Substitutions in a minibinder against glutaredoxin

The target is glutaredoxin from Erythrobacteraceae.

Target sequence: MSKPVRTYRMVDLDESLARIEFAITVYTVPHCGKCDRVVSHLAETDLGLSFHLFRCLMDKRDAGQMFKKLGSLDLPIVSLHANGKLVHISPYGEGHKLFQALELIQKERVADFT

Starting binder sequence: LSRREALEELIERAKELFRQGDSLGFVDAVVEFLIEEMPELSTLRVHQVASKALKAFQNAKGVEELERKMLRIFNNA

In silico complex, binder last:
């Protein structure tokens, strides 16, 4: 069963993330097949923690803002927020980095309990 | 200005930004050009062309190489 995906415009995203303990966001544009496949893959994958999955739907002017945030225009881009704070952001083509960031969060939670 | 004249202006601005190393200014200039001069392009195409242009900007050895790559990119956009 796939996770629900909430879709936001870039301007609304930060407010929506503020209430969420763990959030993964995929930054996409309309009609991007690779973007759609990444969203579907993440929605269907068990990530070990309870994560909310968001899709940011970008317009033409958002390309500059995304470059400013990341230094890349390679779609799709993925981010990880914890309690509204950015923990990780990278192009999904470097997808091992997202999973490494998730592993670190999981290790830190286990260590806090021990 | 005609689209050709606007592209020539973009390339001259790009050379200046290249000499300054201002890649954010370059991306902003490219996106604005695409929105204003090529409104028919989809959002995906705008992002794709901007990405190609940025790679050309980052990898060019000098302004002559940058100009050649930009002409190729924008004439095929």
């Amino acid at each position: 069963m796939s996770k629900p995906v909430r879709t936001y415009r870039m301007v609304d995203l930060d407010e929506s993330l503020a209430r969420i303990e763990f959030a993964i966001t995929v930054y996409t544009v309309p009609h991007c097949g690779k973007c759609d496949r990444v969203v579907s893959h993440l929605a269907e994958t068990d990530l070990g923690l309870s994560f909310h999955l968001f899709r940011c739907l970008m317009d033409k002017r958002d390309a500059g803002q995304m470059f400013k945030k990341l230094g890349s225009l390679d779609l799709p881009i993925v981010s990880l927020h914890a309690n509204g704070k950015l923990v990780h952001i990278s192009p999904y083509g470097e997808g091992h980095k997202l999973f490494q960031a998730l592993e670190l969060i999981q290790k830190e939670r286990v260590a806090d309990f021990t | 200005l005609s689209r050709r004249e606007a592209l020539e202006e973009l390339i001259e601005r790009a050379k200046e930004l290249f000499r300054q190393g201002d890649s954010l200014g370059f991306v902003d200039a490219v996106v604005e050009f695409l929105i204003e001069e090529m409104p028919e392009l989809s959002t995906l195409r705008v992002h794709q062309v901007a990405s190609k242009a940025l790679k050309a900007f980052q990898n060019a050895k000098g302004v002559e190489e940058l100009e050649r790559k930009m002409l190729r990119i924008f004439n095929n956009a």

All structures and binding effects here are computed rather than measured, so they may be mistaken.

1. Q: The starting design is the first parent, the best design so far against which a mutant is compared. What happens with L to Y at position 41, in a binder loop, and V to L at position 46, in helix 3? A: Predicted binding is much weaker, and the parent is kept. In the parent, binder L41 forms a backbone hydrogen bond with target K60, and binder V46 rests against the same lysine. The mutant cannot be placed reliably on the target, so its contacts are unknown. The larger side chains may disturb the fit around K60, but neither can be blamed alone.

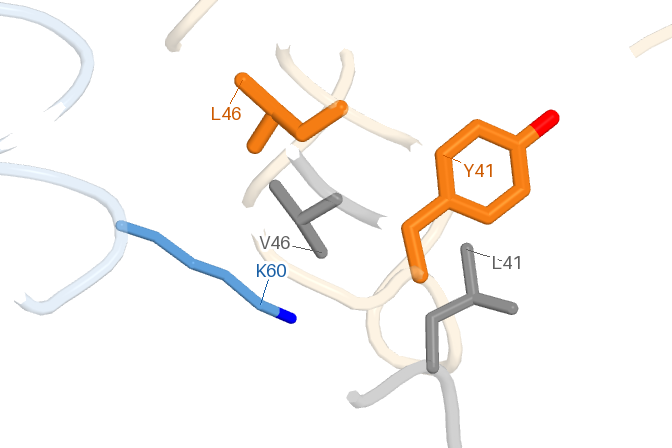
L to Y at position 41 and V to L at position 46 are shown with target K60, with old side chains in gray, new ones in orange and the target in blue. The close-ups each come from a single predicted structure, whose polar contacts are dashed; a bond that most other predictions lack is treated as absent in the text.

2. Q: How does the binder fare with H to A at position 47 and K to I at position 55, both in helix 3? A: The pair is computed to be highly unfavorable and is dropped. Binder H47 sits among target V29, M58, A63 and L75 and hydrogen-bonds to the backbone of D59, whereas alanine only grazes L75. Binder K55 forms a salt bridge with target D74, while isoleucine finds no lasting partner. Contacts around target F67 and K68 also rearrange. Emptying the largely nonpolar site around position 47 is a plausible cause, although this mutant does not separate the two substitutions.

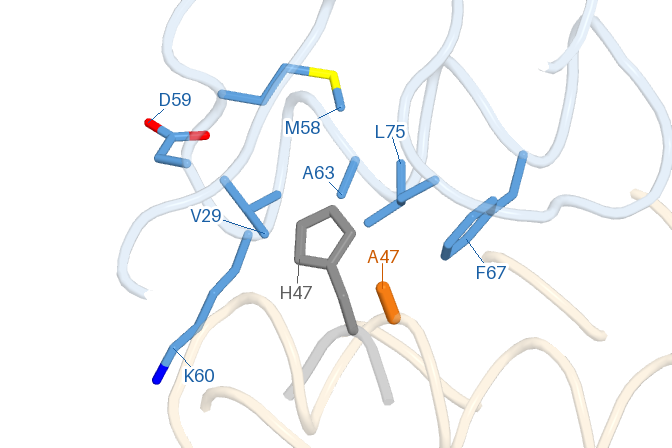
H to A at position 47 is shown with target V29, M58, D59, K60, A63, F67 and L75.

3. Q: What is the effect of Q to R at position 58, in helix 3? A: Predicted binding is essentially unchanged, so the parent stays. Binder Q58 has no persistent contact with the target, and the longer arginine reaches target F67. A flexible side chain touching the edge of the interface may add too little to matter.

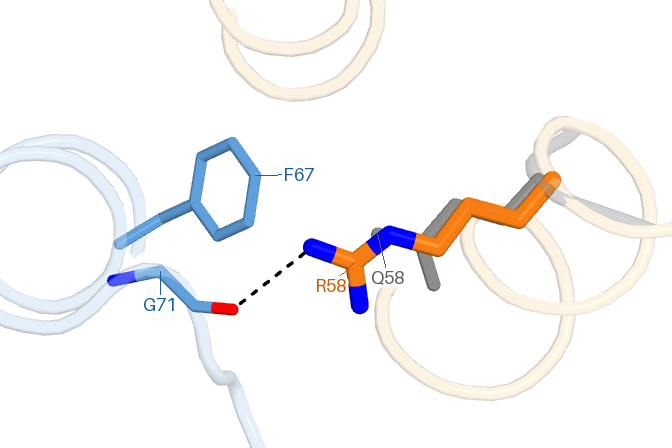
Q to R at position 58 is shown with target F67 and G71.

4. Q: What follows from L to Q at position 1, at the binder's N terminus, together with D to N at position 28, in helix 2? A: Predicted binding is stronger, and this mutant becomes the parent. Position 1 has no lasting target contact in either form, and position 28 only brushes target G64 before and after. The gains appear elsewhere, as binder L24 now meets target G64 and binder S51 meets target L73. Removing a negative charge at the interface may let the helices settle more closely. The contacts of the substituted residues do not explain the result, however, and neither can take the credit alone.

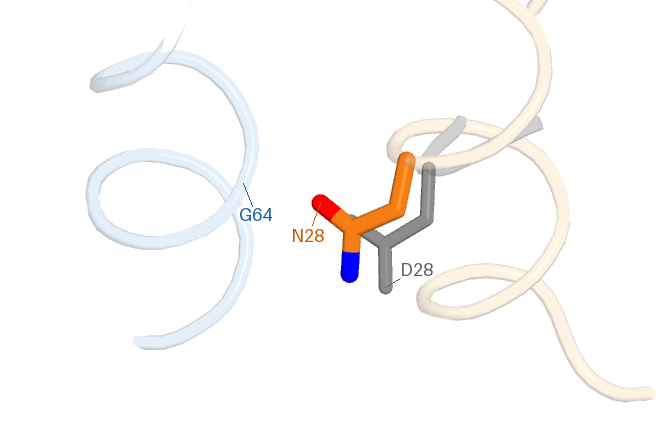
D to N at position 28 is shown with target G64.

5. Q: What does L to K at position 41, in the loop between helices 2 and 3, do to this parent? A: It makes predicted binding far weaker and is discarded. Binder L41 has a backbone hydrogen bond to target K60, while the mutant yields no trustworthy model of the complex. Lysine has the same backbone atoms, so that bond alone does not explain the loss. One possibility is that a nonpolar side chain holds the loop in shape, and another is that a positive charge is unwelcome near target K60 and R61.

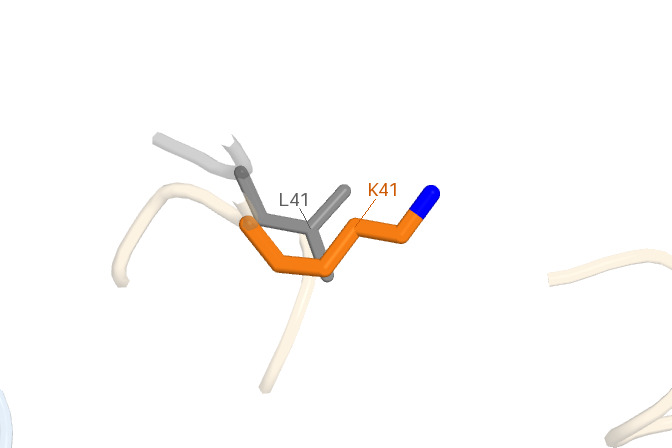
L to K at position 41 is shown, with no target residue near enough to draw.

6. Q: What comes of T to D at position 43 and V to Q at position 46, early in helix 3? A: Together they are computed to be very unfavorable, and the parent is retained. Binder T43 lies against target V29, P30, D59 and K60, but aspartate keeps only P30 and K60. Glutamine at 46 still touches K60, as valine does. Binder E32 loses its salt bridge to target R61, binder L41 loses its hydrogen bond to target K60, and binder H47 trades target M58 for L73. Repulsion between the new aspartate and target D59 could drive this shift, though the longer, polar glutamine may contribute.

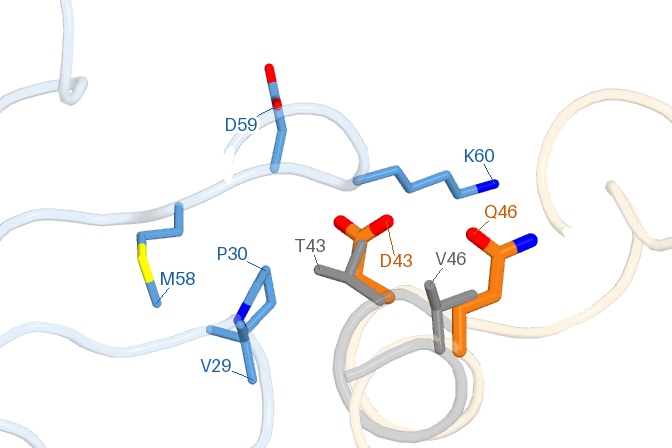
T to D at position 43 and V to Q at position 46 are shown with target V29, P30, M58, D59 and K60.

7. Q: How does L to F at position 24, in helix 2, compare with the parent? A: Predicted binding is weaker, so leucine stays. Binder L24 fits against target G64, F67 and K68, while phenylalanine keeps F67 and K68 but loses G64. Both side chains are hydrophobic, which suggests that shape matters here. A rigid, flat ring may follow the target helix less closely than branched leucine does.

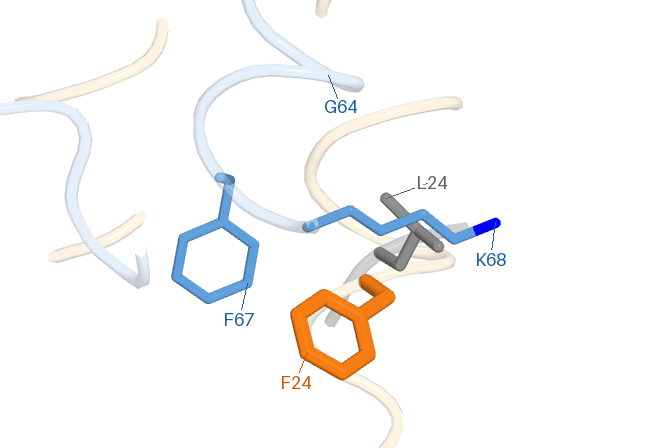
L to F at position 24 is shown with target G64, F67 and K68.

8. Q: What about L to F at position 41, in the loop? A: The substitution is computed to be about neutral and is not adopted. The backbone hydrogen bond to target K60 survives. Since leucine and phenylalanine are tolerated and lysine is not, the loop seems to prefer a nonpolar residue. The loss in mutant 1 could therefore come from the tyrosine hydroxyl, from leucine at 46, or from their combination.

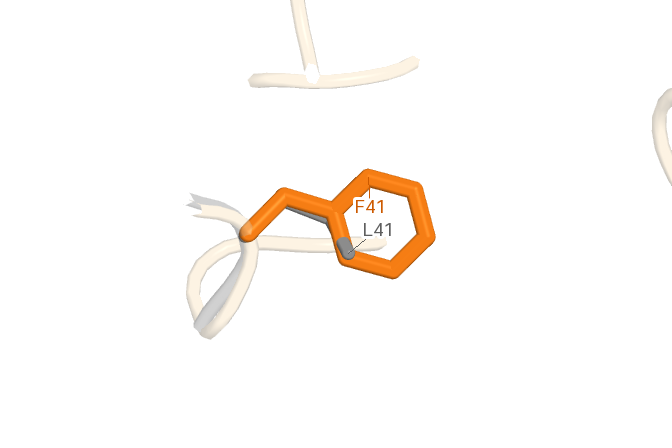
L to F at position 41 is shown, with no target residue near enough to draw.

9. Q: What results from L to S at position 24 and V to Q at position 27, both in helix 2? A: The mutant's predicted binding is much weaker, and the parent stands. Binder L24 covers target G64, F67 and K68, and binder V27 lies against target A63, F67 and L73. With the polar replacements, no dependable bound arrangement emerges. The pair probably removes the nonpolar surface that buries target F67 and its neighbors, but the share of each substitution is unknown.

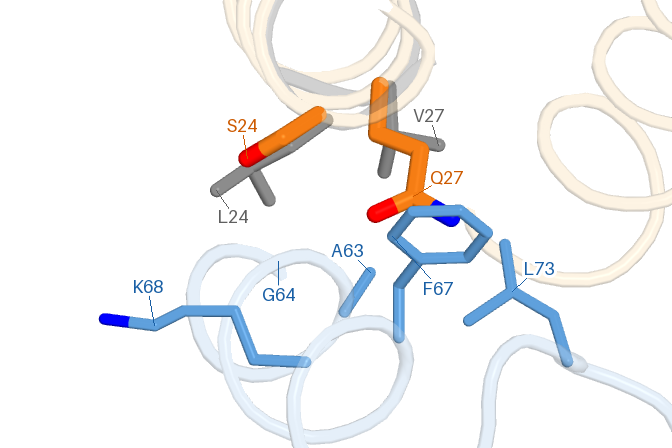
L to S at position 24 and V to Q at position 27 are overlaid on the parent's pose, with target A63, G64, F67, K68 and L73.

10. Q: How does L to M at position 54, in helix 3, turn out? A: Predicted binding is about the same, and leucine is kept. Binder L54 touches target F67 and L73. Methionine holds only F67, and binder V27 also loses touch with L73. A flexible hydrophobic side chain that still covers F67 appears to be an adequate substitute.

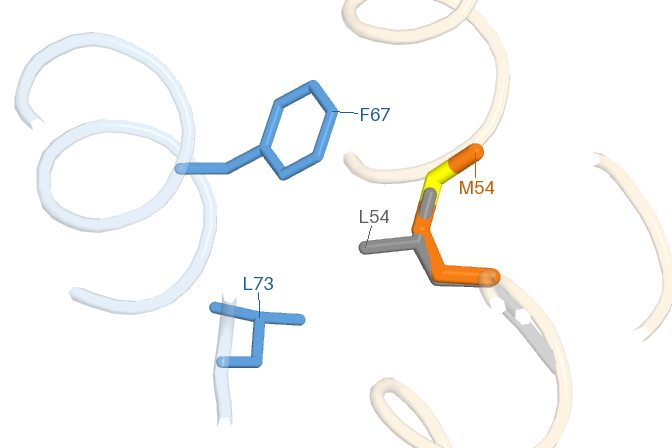
L to M at position 54 is shown with target F67 and L73.

11. Q: What happens with V to Y at position 31, in helix 2? A: This is computed to be strongly unfavorable, and valine remains. Binder V31 only skims target K60, R61 and A63, whereas tyrosine presses against G64 and L73. Binder H47 gains contact with target L73 too, but binder S23, L24 and L44 lose target F67, G64 and C32, respectively. The large ring seems to act as a wedge, making its own contacts while displacing others.

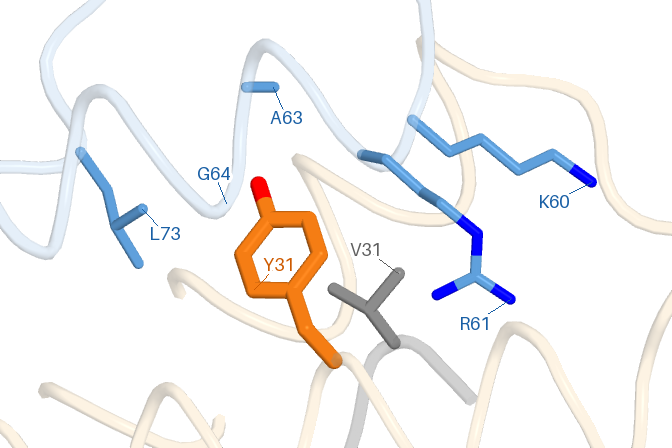
V to Y at position 31 is shown with target K60, R61, A63, G64 and L73.

12. Q: What is the effect of V to E at position 31? A: Predicted binding is far weaker, leaving the parent in place. With valine lying close to target K60 and R61, glutamate might be expected to form a salt bridge, but the mutant has no reliable placement on the target. Position 31 also faces target A63, and a carboxylate there may be stripped of water without reaching a positive partner.

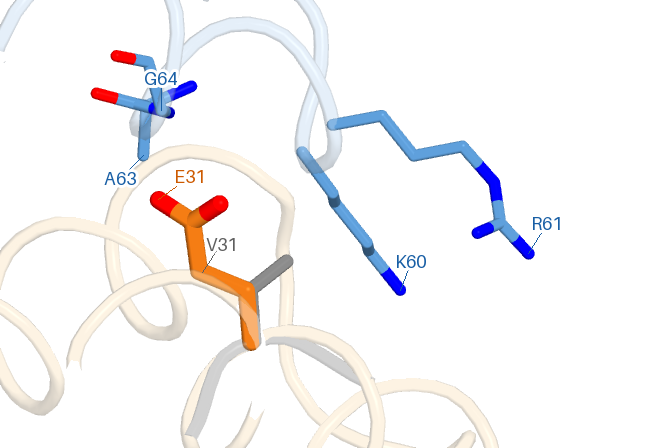
V to E at position 31 is overlaid on the parent's pose, with target K60, R61, A63 and G64.

13. Q: How does the binder respond to K to H at position 55, in helix 3? A: There is little change in predicted binding, and lysine is retained. The salt bridge from binder K55 to target D74 disappears, and histidine makes no lasting contact in its place. The bridge thus seems to contribute little, as is common for ion pairs exposed to water. This points to position 47 as the likelier source of the loss in mutant 2, although isoleucine at 55 is not tested alone.

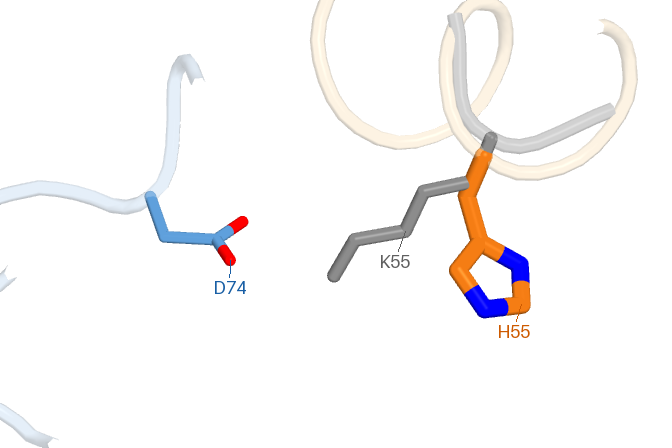
K to H at position 55 is shown with target D74.

14. Q: What does H to F at position 47, in helix 3, do? A: It is computed to be favorable, and the mutant becomes the new parent. Phenylalanine keeps histidine's contacts with target V29, M58, A63 and L75, adds M66, and gives up the hydrogen bond to the D59 backbone. The side chains lining this pocket are nonpolar, so filling it with a slightly larger, more hydrophobic ring is apparently worth more than that bond.

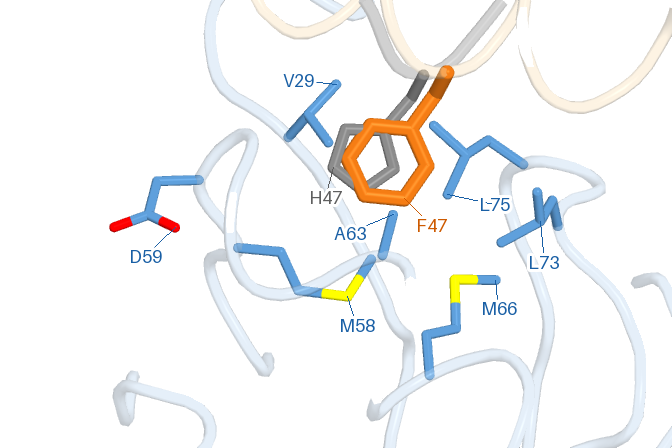
H to F at position 47 is shown with target V29, M58, D59, A63, M66, L73 and L75.

15. Q: With binder F47 in place, what follows from S to A at position 23, in helix 2? A: Predicted binding holds about level, and serine stays. Both residues lie against target F67. The serine hydroxyl therefore seems dispensable, with either small side chain able to supply the contact.

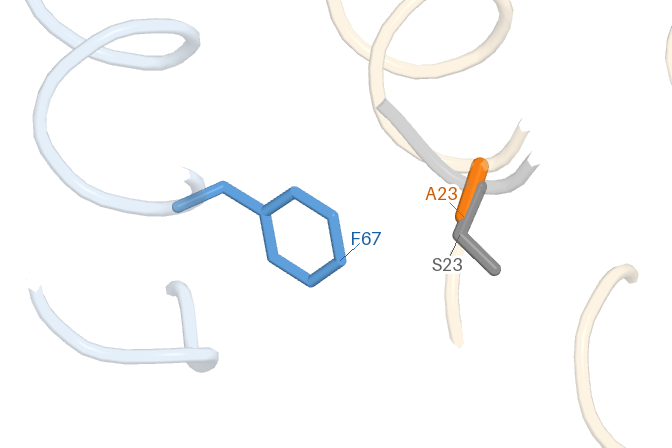
S to A at position 23 is shown with target F67.

16. Q: What comes of R to Q at position 4, in helix 1, combined with Q to R at position 58, in helix 3? A: The pair is computed to be roughly neutral and is not carried forward. Position 4 has no regular target partner in either form. Binder Q58 lightly touches target F67 in this parent, while arginine hydrogen-bonds to the backbone of target G71. Binder V31 settles against target A63, but binder L24 loses target G64 and binder K55 loses its salt bridge to target D74. These gains and losses may offset one another.

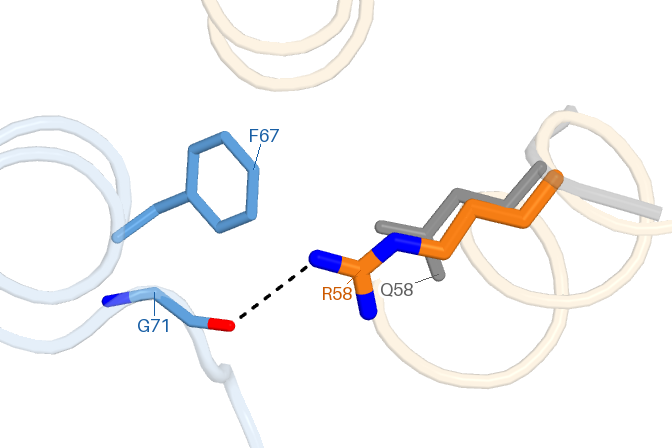
Q to R at position 58 is shown with target F67 and G71.

17. Q: How does V to W at position 31, in helix 2, fare? A: Predicted binding is much weaker, and the parent is kept. Valine makes only glancing contact with target K60 and A63, while tryptophan lies against A63, G64 and L73. Binder S23 comes away from target F67, and binder L24 from target G64 and K68. As with tyrosine, the added bulk probably pries the start of helix 2 from the target. A lightly contacting residue does not necessarily have spare room around it.

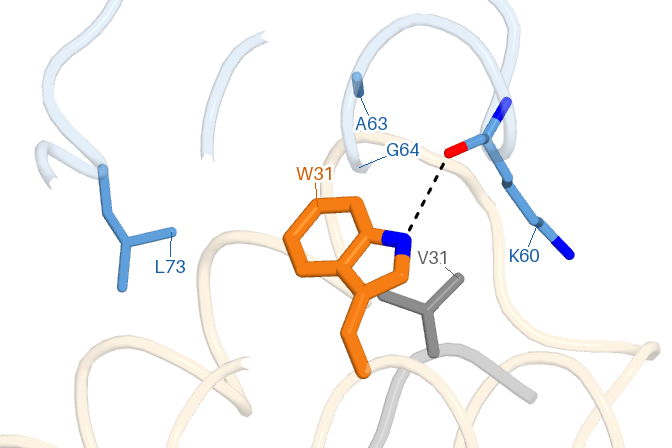
V to W at position 31 is shown with target K60, A63, G64 and L73.

18. Q: What does Q to R at position 58 do on its own in the current parent? A: It leaves predicted binding much as it is, so glutamine remains. Arginine replaces a faint contact with target F67 by a hydrogen bond to the backbone of target G71. Meanwhile, binder S51 loses target L73, and the salt bridge between binder K55 and target D74 breaks. The substitution seems to redistribute contacts along this target loop with no net benefit.

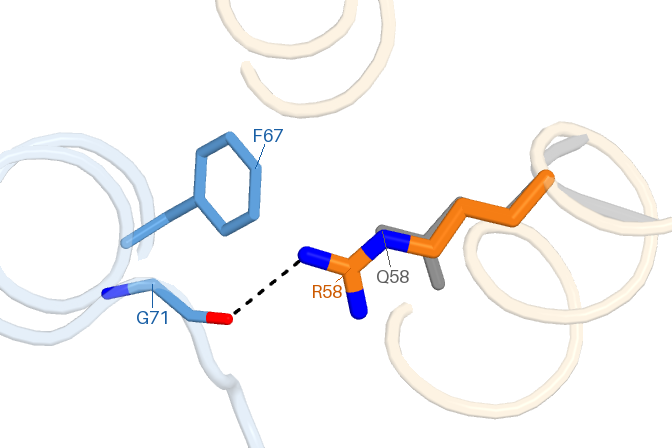
Q to R at position 58 is shown with target F67 and G71.

19. Q: What happens when L to M at position 34, in helix 2, accompanies Q to R at position 58? A: The combination is computed to make no real difference and is not adopted. Neither residue at 34 engages the target consistently. Arginine both leans on target F67 and hydrogen-bonds to the G71 backbone, but the same contacts of binder S51 and K55 are lost as in mutant 18. Comparison with that mutant suggests that methionine adds little.

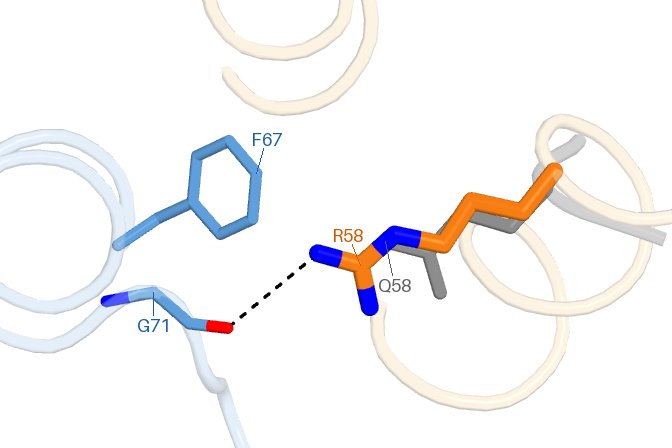
Q to R at position 58 is shown with target F67 and G71.

The best design overall is mutant 14, which carries L to Q at position 1, D to N at position 28 and H to F at position 47. Its predicted binding is much stronger than that of the starting design, and its interface is modelled with confidence.

Final binder sequence: QSRREALEELIERAKELFRQGDSLGFVNAVVEFLIEEMPELSTLRVFQVASKALKAFQNAKGVEELERKMLRIFNNA

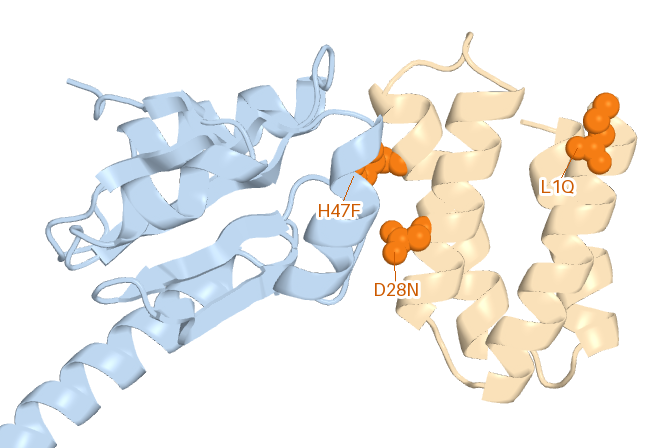
The whole final complex is shown with the target in pale blue, the binder in pale orange and the side chains that differ from the start as orange spheres.

Against this target, the predictions favor well-fitted nonpolar side chains in two areas. One is the pocket formed by target V29, M58, A63, M66 and L75, which prefers phenylalanine to histidine at binder position 47. The other is the surface around target F67 and L73, covered by binder L24, V27 and L54, with methionine acceptable at 54 and serine or alanine at 23. Neutral asparagine at binder position 28 is favored too, though it is tested only alongside glutamine at position 1.

The predictions also favor preserving the arrangement around target K60, which involves backbone hydrogen bonds from binder P39 and L41 and contacts from binder I35, T43 and V46. Nearby, binder L44 covers target V29 and C32. Leucine or phenylalanine suits binder position 41, and small, uncharged valine is the best residue tried at 31.

The binder changes that the predictions argue against are large rings or a negative charge at 31, lysine at 41 and phenylalanine at 24. The same holds for the paired polar substitutions at 24 and 27 or at 43 and 46, tyrosine at 41 with leucine at 46, and alanine at 47 with isoleucine at 55. Polar contacts at the rim, from binder positions 55 and 58, can be lost or gained with little effect on predicted binding.